# Fitting an antibody to an ArnR1-like winged helix domain

A surface that mixes charged side chains with hydrophobic patches poses a chemical problem: a binder must cover the greasy parts while finding partners for the polar groups it takes out of water. The target here, an ArnR1-like winged helix-turn-helix domain-containing protein from Nitrososphaerota, presents such a surface to an antibody Fv.

Target sequence: MLYRDRIYIIKDVILKLVEYGELNHTALVSFCGLNMTKHKALIEDLETKQLITRNQILVGKRAITIYKPSSKGIEFCKSILEPYENMFPRVVSGVR

Starting Fv: VH: QITLKESGPTLVKPTQTLTLTCTVSGFSLTDRQVHWIRQPPGKALEWLGVIWIYDIPSYNAAFMSRLTITKDNSKNQVVLTMNNMDPVDTATYYCARRGKRVPGFGYWGQGTLVTVSS VL: DIQMTQSPSSLSASVGDRVTITCKASQDISILLAWYQQKPGKAPKLLIYDASSRATGVPDRFSGSGYGTDFTFTISSLQPEDIATYFCQQLDDKPYTFGQGTKLEIK

The predicted pose of the binder on its target:
């Protein structure tokens, strides 16, 4: 079982959104290897801090919630998270 | 290796419908968005639209009334359909993909020139 | 739509010269700007993303800077193979608009 420190999860979420452009909640959780219940508060925190954005779009009559990377989140990855991981690489395996 | 290749007619008459196919290799359309971008001769590139991994398109508003983007994941194909072609739509049409973890377009097809004339 | 205005529209320079091209966005786009090189008959090639990060395999002589609305692309020492048209693109909001281009020639 592999655990990521919170800072690496944050980086993965933002960069996955950069890679795909936009994702709905289920896809974001799935592609980032997250848990829908466990990481709900983390995703909400990222939105509250404006590191990601949440919008509604219409597909036919349905409103779909999407997430996008924000400019602040991309800057944070470039200036803080990438240098941090270069100095302190994530481990391949770990214990909680 | 990652490749994208545009195919379809090179000559279309005014009012006709253009259909272009982007065939991709080296990645899955279930994993990546594919964008359509065109360049009229001697002019700036114009972003046309994108198809999401869930078959949800997003279009440039200037074209959305006559533009449709669809895909077939199993055939590795993304299809552009543009109705009511006009001579001003003469351009090289590209399909493109974002680079890995990079917002810019790192992967482009070679492009196909579509001429719209009588 | 976010308008991207490049200057100059054309530029003539000698091998070894420092070349500077600017791009201005009609609204704040933070660092969400890319620079491309396009040679005749070819697709664009990504050089710079996030205003100042070089794409993989891009020589050190290519650089970018800027934030908000004003961006600069620089070739520190022009080489003969750098003859091309250069475009900026904003990636902040759809439609992802491009600058009109700067044609670079060797004199």
């Amino acid at each position: 079982m592999l655990y990521r420190d919170r800072i690496y999860i944050i980086k993965d979420v933002i960069l996955k959104l950069v890679e795909y452009g936009e994702l709905n909640h289920t896809a974001l959780v799935s592609f980032c290897g997250l848990n829908m219940t466990k990481h709900k508060a983390l995703i909400e925190d990222l939105e509250t801090k404006q590191l990601i954005t949440r919008n509604q779009i219409l597909v036919g009559k349905r409103a779909i919630t999407i997430y996008k990377p924000s400019s602040k989140g991309i800057e944070f990855c470039k200036s803080i998270l990438e240098p941090y991981e270069n100095m302190f690489p994530r481990v391949v395996s770990g214990v909680r | 290796q990652i490749t994208l290749k545009e195919s379809g007619p090179t000559l279309v008459k005014p009012t006709q419908t253009l259909t272009l196919t982007c065939t991709v290799s080296g990645f899955s359309l279930t994993d990546r968005q594919v964008h359509w971008i065109r360049q009229p001769p001697g002019k700036a590139l114009e972003w046309l639209g994108v198809i999401w991994i869930y078959d949800i398109p997003s279009y440039n508003a200037a074209f959305m009334s006559r533009l449709t983007i669809t895909k077939d994941n199993s055939k590795n194909q993304v299809v552009l359909t543009m109705n009511n072609m006009d001579p001003v739509d003469t351009a090289t049409y590209y399909c493109a993909r974002r680079g890995k973890r990079v917002p810019g377009f790192g992967y482009w097809g070679q492009g196909t020139l579509v001429t719209v004339s009588s | 739509d976010i308008q991207m205005t490049q200057s100059p529209s054309s530029l003539s320079a000698s091998v070894g010269d420092r070349v500077t091209i600017t791009c201005k966005a009609s609204q704040d786009i933070s660092i969400l700007l890319a620079w491309y090189q396009q040679k005749p008959g070819k697709a664009p090639k990504l050089l710079i993303y996030d205003a100042s990060s070089r794409a993989t395999g891009v020589p050190d002589r290519f650089s970018g800077s800027g934030y908000g609305t004003d961006f600069t692309f620089t070739i520190s020492s022009l080489q003969p193979e750098d003859i091309a048209t250069y475009f900026c693109q904003q990636l902040d909001d759809k439609p992802y608009t491009f600058g009109q281009g700067t044609k670079l020639e060797i004199k």

All structures and binding effects described here come from computation, not experiment. Antibody residues carry HC or LC for the heavy or light chain, and all others belong to the target. Numbering runs sequentially along each chain.

## The light-chain loops and the base of CDR-H3

Predicted binding strength for the LC S53Y mutant seems level with the starting design. LC Ser53, in CDR-L2, hydrogen-bonds to target Lys78, whereas the tyrosine packs against that lysine. HC Gln33 also loses its hydrogen bond to the Tyr20 backbone. The new packing may roughly offset these losses, and serine stays.

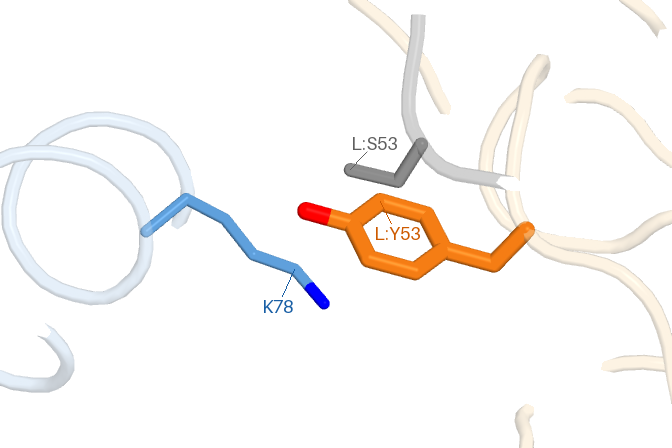
LC S53Y beside target Lys78, with the old side chain in gray, the new one in orange and the target in blue. Only one of the repeated predictions is pictured each time, with dashes for its possible hydrogen bonds; the discussion ignores those that don't recur across predictions.

With LC D93S, the expected affinity holds steady. LC Asp93, in CDR-L3, forms a salt bridge with Lys68, while the neutral serine finds no lasting partner. Heavy-chain contacts with Tyr20, Ala27 and Phe31 also drop away. The contacts do not explain why this costs so little, and the replacement is not kept.

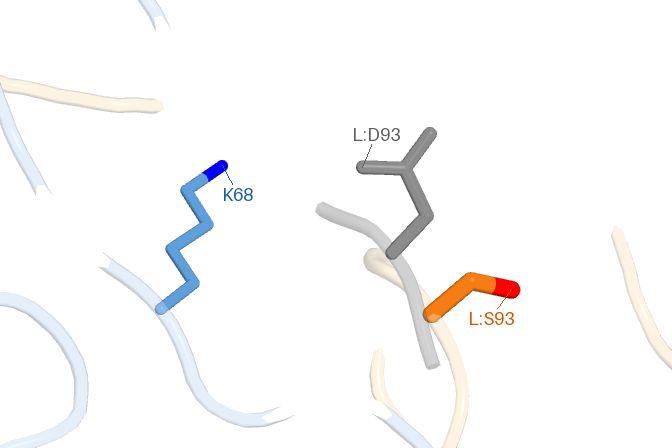
LC D93S beside target Lys68.

Applied to the starting design, HC R98L is predicted to be detrimental to binding. HC Arg98, at the base of CDR-H3, only grazes Val18, Glu19 and Gly21, and the leucine mutant cannot be placed reliably on the target. Arginine may support the loop's shape or complement the nearby negative charge.

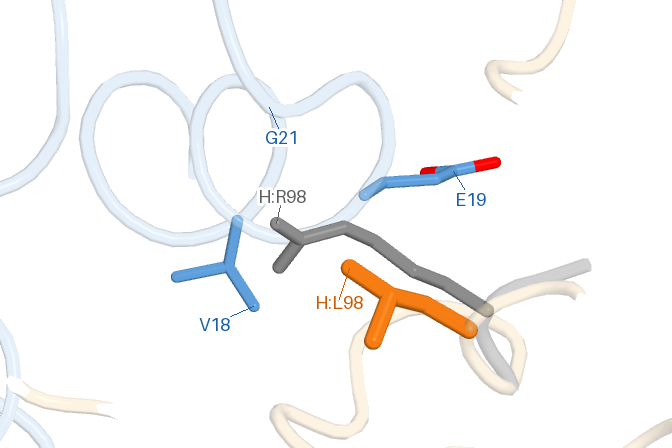
HC R98L near target Val18, Glu19 and Gly21.

Checked in silico, LC S52T looks like a wash. Threonine retains a hydroxyl at this CDR-L2 position, and with it the hydrogen bond to Lys78. Its extra methyl brings no evident benefit, and heavy-chain contacts with Tyr20, Ala27 and Phe31 are lost. The start remains the best design so far.

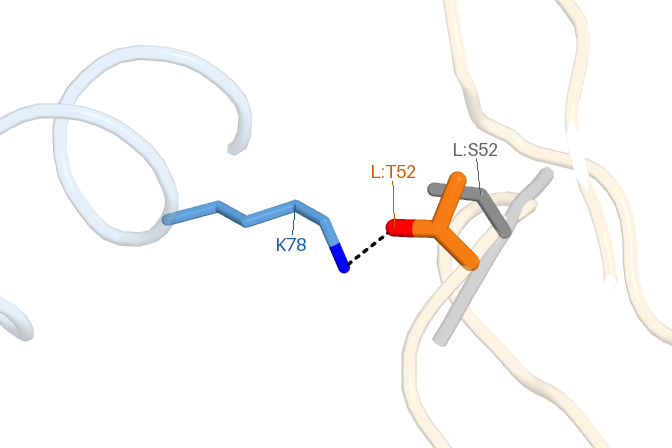
LC S52T beside target Lys78.

Modelled binding for LC L32Y seems weaker than for the best design so far. LC Leu32, in CDR-L1, rests against Ser71 and Ile74 on a target helix. Tyrosine yields no dependable model of the complex, perhaps because its long, flat ring fits poorly where the branched leucine sits.

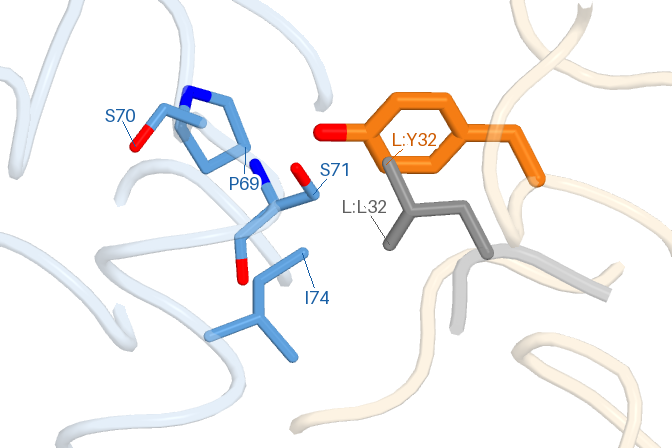
LC L32Y near target Pro69, Ser70, Ser71 and Ile74.

## The heavy chain along the Tyr20 helix

When HC D31N modifies the binder, its predicted affinity rises. HC Asp31, in CDR-H1, hydrogen-bonds through its backbone to Tyr20. The asparagine packs against Tyr20 instead, and HC Tyr54 gains a hydrogen bond to Asn24. A neutral amide of similar size may suit the neighbourhood of acidic Glu19 better than a carboxylate. This replacement is carried forward.

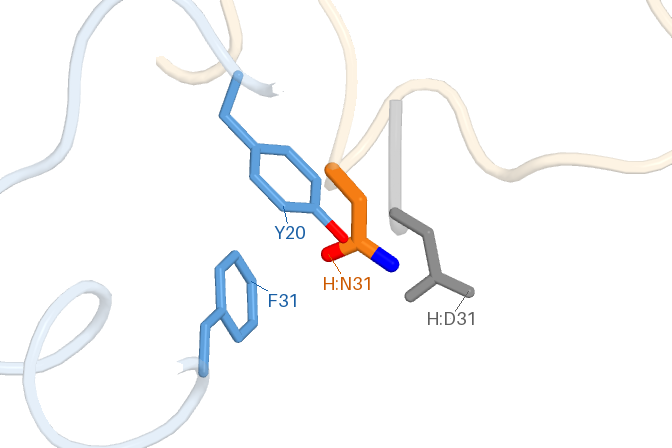
HC D31N near target Tyr20 and Phe31.

In this new background, HC R101Y is predicted to be severely detrimental to binding. HC Arg101, in CDR-H3, forms a salt bridge with Asp12 and lies against Leu15, despite the like charge of Lys16 nearby. The mutant has no trustworthy bound arrangement. Tyrosine offers hydrophobic surface, but arginine's charge or flexible reach may matter more.

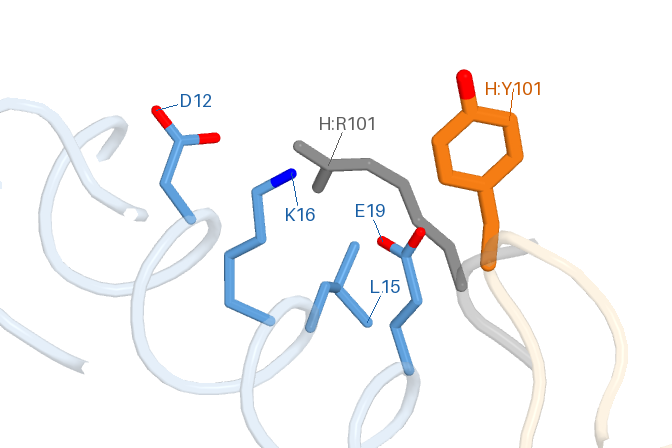
HC R101Y laid onto the earlier design's pose, with target Asp12, Leu15, Lys16 and Glu19.

Computationally, HC G99H looks like a downgrade. HC Gly99, also in CDR-H3, just brushes Glu19, and the histidine mutant's placement is uncertain. Glycine permits backbone angles that other residues resist, so its value may lie in shaping the loop.

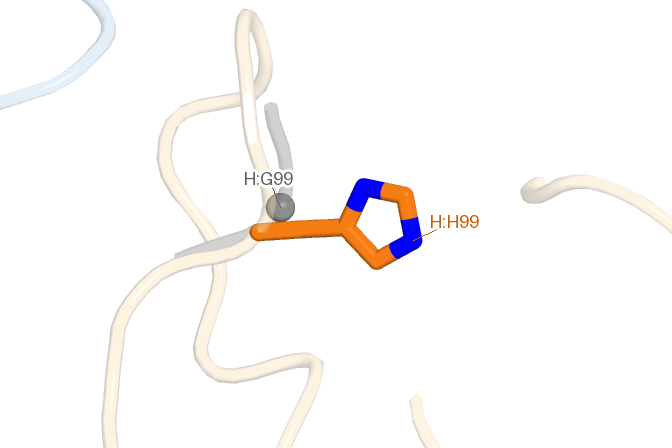
HC G99H, with no target residue close enough to be drawn.

## CDR-L1 and CDR-H3 against the target helices

Predicted binding strength for LC L32F seems far lower than for the best design so far. Leucine's packing against Ser71 and Ile74 gives way to a complex that cannot be modelled with confidence. Phenylalanine lacks tyrosine's hydroxyl, which suggests that the ring itself is the difficulty.

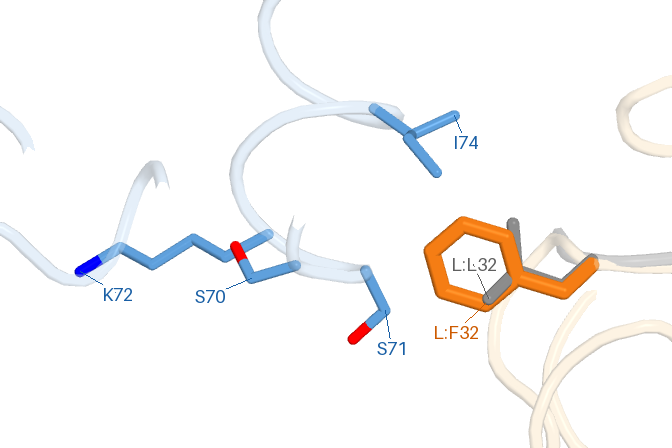
LC L32F laid onto the earlier design's pose, with target Ser70, Ser71, Lys72 and Ile74.

With LC S30Y, computed affinity falls steeply. The small hydroxyl side chain of LC Ser30 hydrogen-bonds to Glu75, while the tyrosine mutant settles into no convincing position. Tyrosine carries its hydroxyl much farther out, on a ring that may crowd CDR-L1 against the helix.

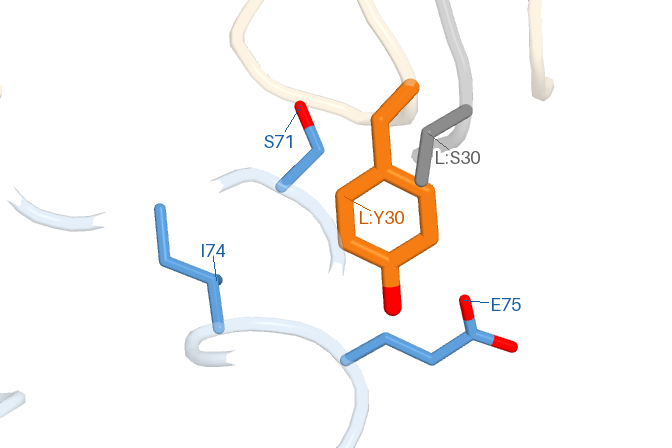
LC S30Y near target Ser71, Ile74 and Glu75.

HC R101G is predicted to do great harm to binding. Glycine removes the whole side chain that meets Asp12 and Leu15, and the resulting binding geometry is unclear. Since both a ring and no side chain fare badly, the loss of arginine is a likelier cause than crowding alone.

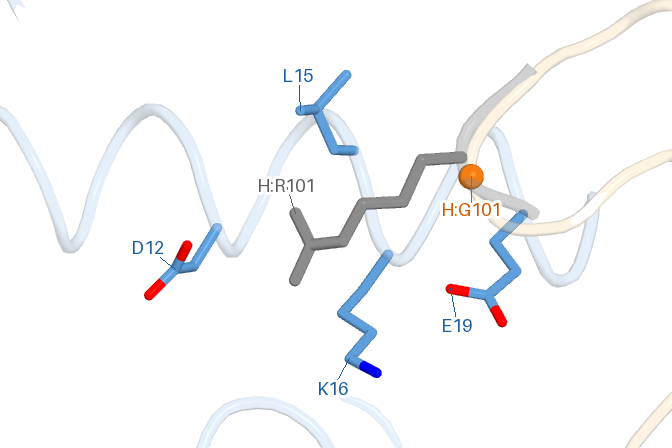
HC R101G laid onto the earlier design's pose, with target Asp12, Leu15, Lys16 and Glu19.

Tested in silico, LC L32W looks like a major downgrade. The largest aromatic side chain replaces the leucine on Ser71 and Ile74, and no reliable complex emerges. All three aromatic replacements are consistent with a space too tight for a ring.

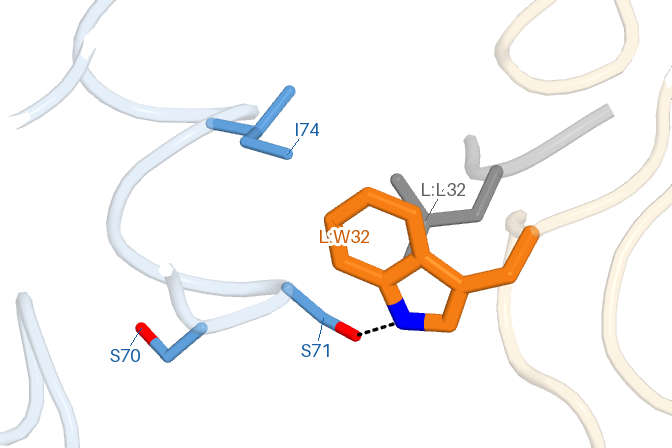
LC L32W near target Ser70, Ser71 and Ile74.

Expected binding for LC I31V is weaker than for the best design so far. LC Ile31 packs against Glu75 and Lys78, whose charged tips sit on hydrocarbon stems. Valine, one carbon smaller, only skims Ile74 and Glu75. It probably lacks the reach to cover those stems, and isoleucine stays.

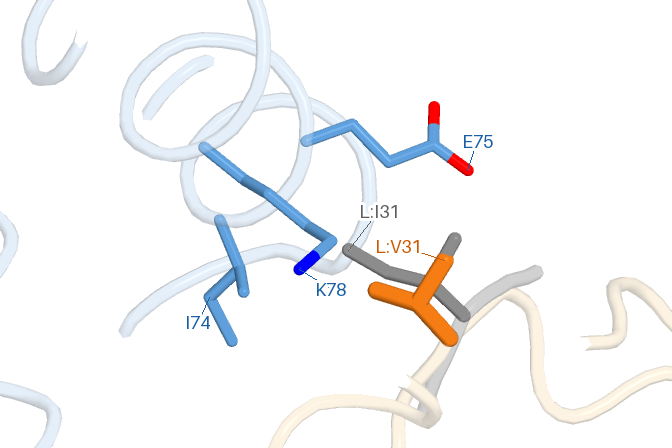
LC I31V near target Ile74, Glu75 and Lys78.

## Around target Glu22 and Ser71

Modified by HC W52L, the binder gains predicted affinity. HC Trp52, in CDR-H2, lies against Glu22, Ile57 and Ile66, whereas leucine keeps only Glu22. Elsewhere, the backbones of HC Asn31 and HC Arg101 gain hydrogen bonds to Tyr20 and Glu19 respectively, and HC Arg98 packs against Tyr20.

In exchange, HC Arg32 stops packing against Glu19, HC Tyr54 loses its bond to Asn24, and HC Arg101 loses its salt bridge with Asp12, so that bridge alone is unlikely to explain the arginine's value. The smaller side chain may let the heavy chain reseat. HC W52L is kept alongside HC D31N.

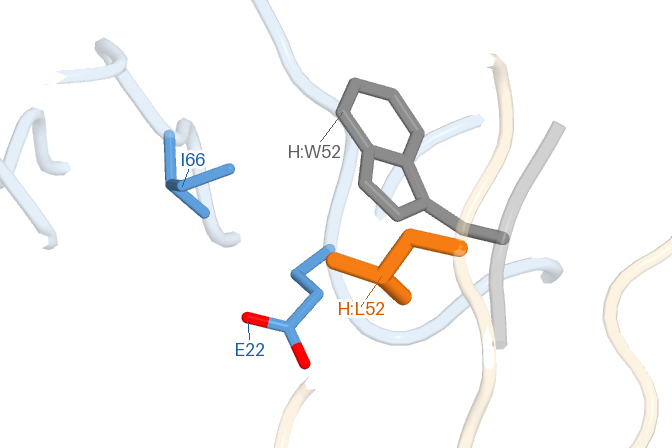
HC W52L near target Glu22 and Ile66, with the old binder laid onto the new pose.

Applied to this design, HC Q33N is predicted to be strongly detrimental to binding. The shorter CDR-H1 amide still hydrogen-bonds to the Tyr20 backbone. HC Arg98 trades a hydrogen bond to the Val18 backbone for packing against Gly21, and LC Ser53 gains a bond to Lys78. Backbone hydrogen bonds from HC Arg101 to Glu19 and from LC Asp92 to Lys68 disappear. Holding Tyr20 on a shorter tether may strain the interface, though these contacts do not account for so large a drop. Glutamine stays.

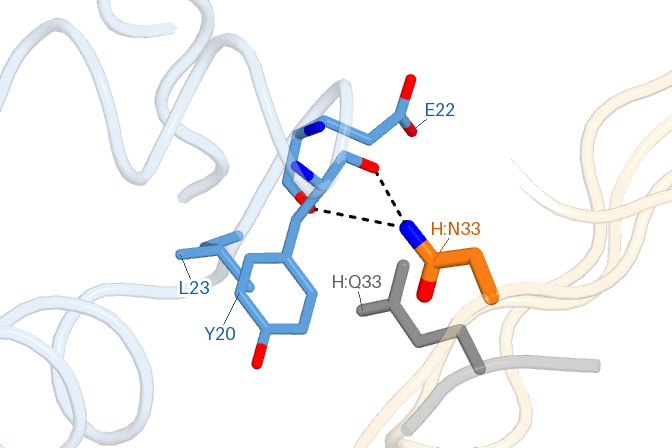
HC Q33N near target Tyr20, Glu22 and Leu23.

Checked in silico, LC S30G looks like an upgrade. In the best design so far, LC Ser30 packs against Ser71. Glycine hardly meets that residue, but the backbone of neighbouring LC Ile31 gains a hydrogen bond to it. HC Gln33 shifts its bond from the backbone of Tyr20 to that of Glu22, HC Arg98 exchanges its Val18 bond for packing against Gly21, and HC Arg101 loses its backbone bond to Glu19. Glycine may let CDR-L1 settle closer to the helix, which would also fit tyrosine's poor showing here. The replacement is kept.

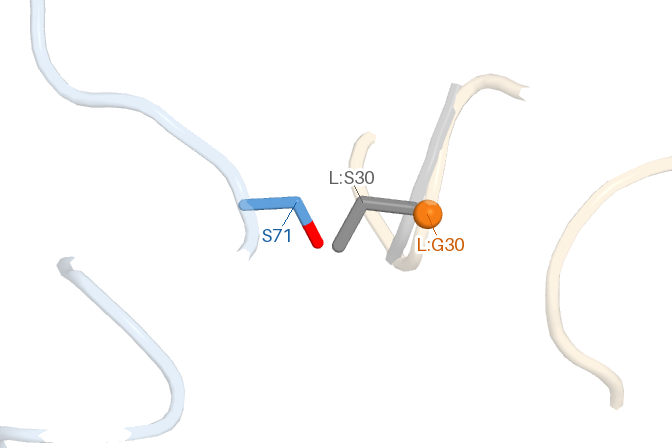
LC S30G beside target Ser71, with the old binder laid onto the new pose.

## The interface as a whole

The best design overall combines HC D31N/W52L with LC S30G. It is predicted to bind far better than the start, and its interface is modelled with moderate confidence.

Final Fv: VH: QITLKESGPTLVKPTQTLTLTCTVSGFSLTNRQVHWIRQPPGKALEWLGVILIYDIPSYNAAFMSRLTITKDNSKNQVVLTMNNMDPVDTATYYCARRGKRVPGFGYWGQGTLVTVSS VL: DIQMTQSPSSLSASVGDRVTITCKASQDIGILLAWYQQKPGKAPKLLIYDASSRATGVPDRFSGSGYGTDFTFTISSLQPEDIATYFCQQLDDKPYTFGQGTKLEIK

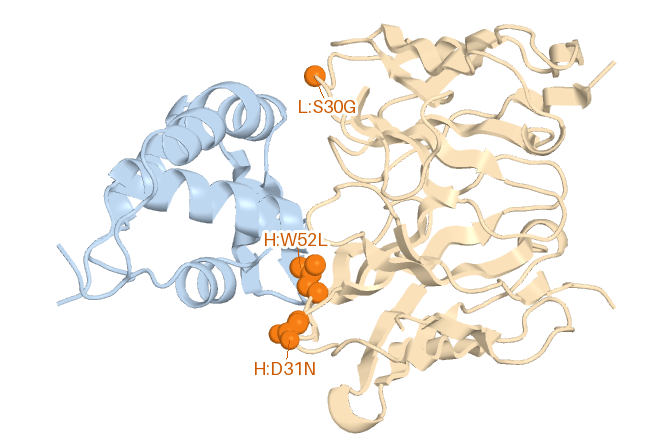
The final complex, with the target in pale blue, the binder in pale orange and side chains that differ from the start as orange spheres.

The predictions favor a binder that answers the target's charges. In the final model, HC Arg32 pairs with Glu19, LC Lys94 with Glu22, LC Asp50 with Lys78 and LC Asp93 with Lys68, although that last pair appears dispensable in the starting design. HC Ile53, HC Tyr54, HC Ile56, HC Pro103 and LC Tyr67 supply packing that these mutants do not test.

Against the helix bearing Ser71, the predictions favor glycine at LC 30, isoleucine's reach at LC 31 and aliphatic leucine at LC 32. Around Tyr20 and Glu22, they favor a neutral amide at HC 31, the longer glutamine at HC 33 and leucine over tryptophan at HC 52. LC 52 and LC 53 tolerate the replacements tried. The changes predicted to weaken binding, and so best avoided, are rings at LC 30 or LC 32, shortening LC Ile31 or HC Gln33, and replacing HC Arg98, HC Gly99 or HC Arg101, even where their direct contacts look slight.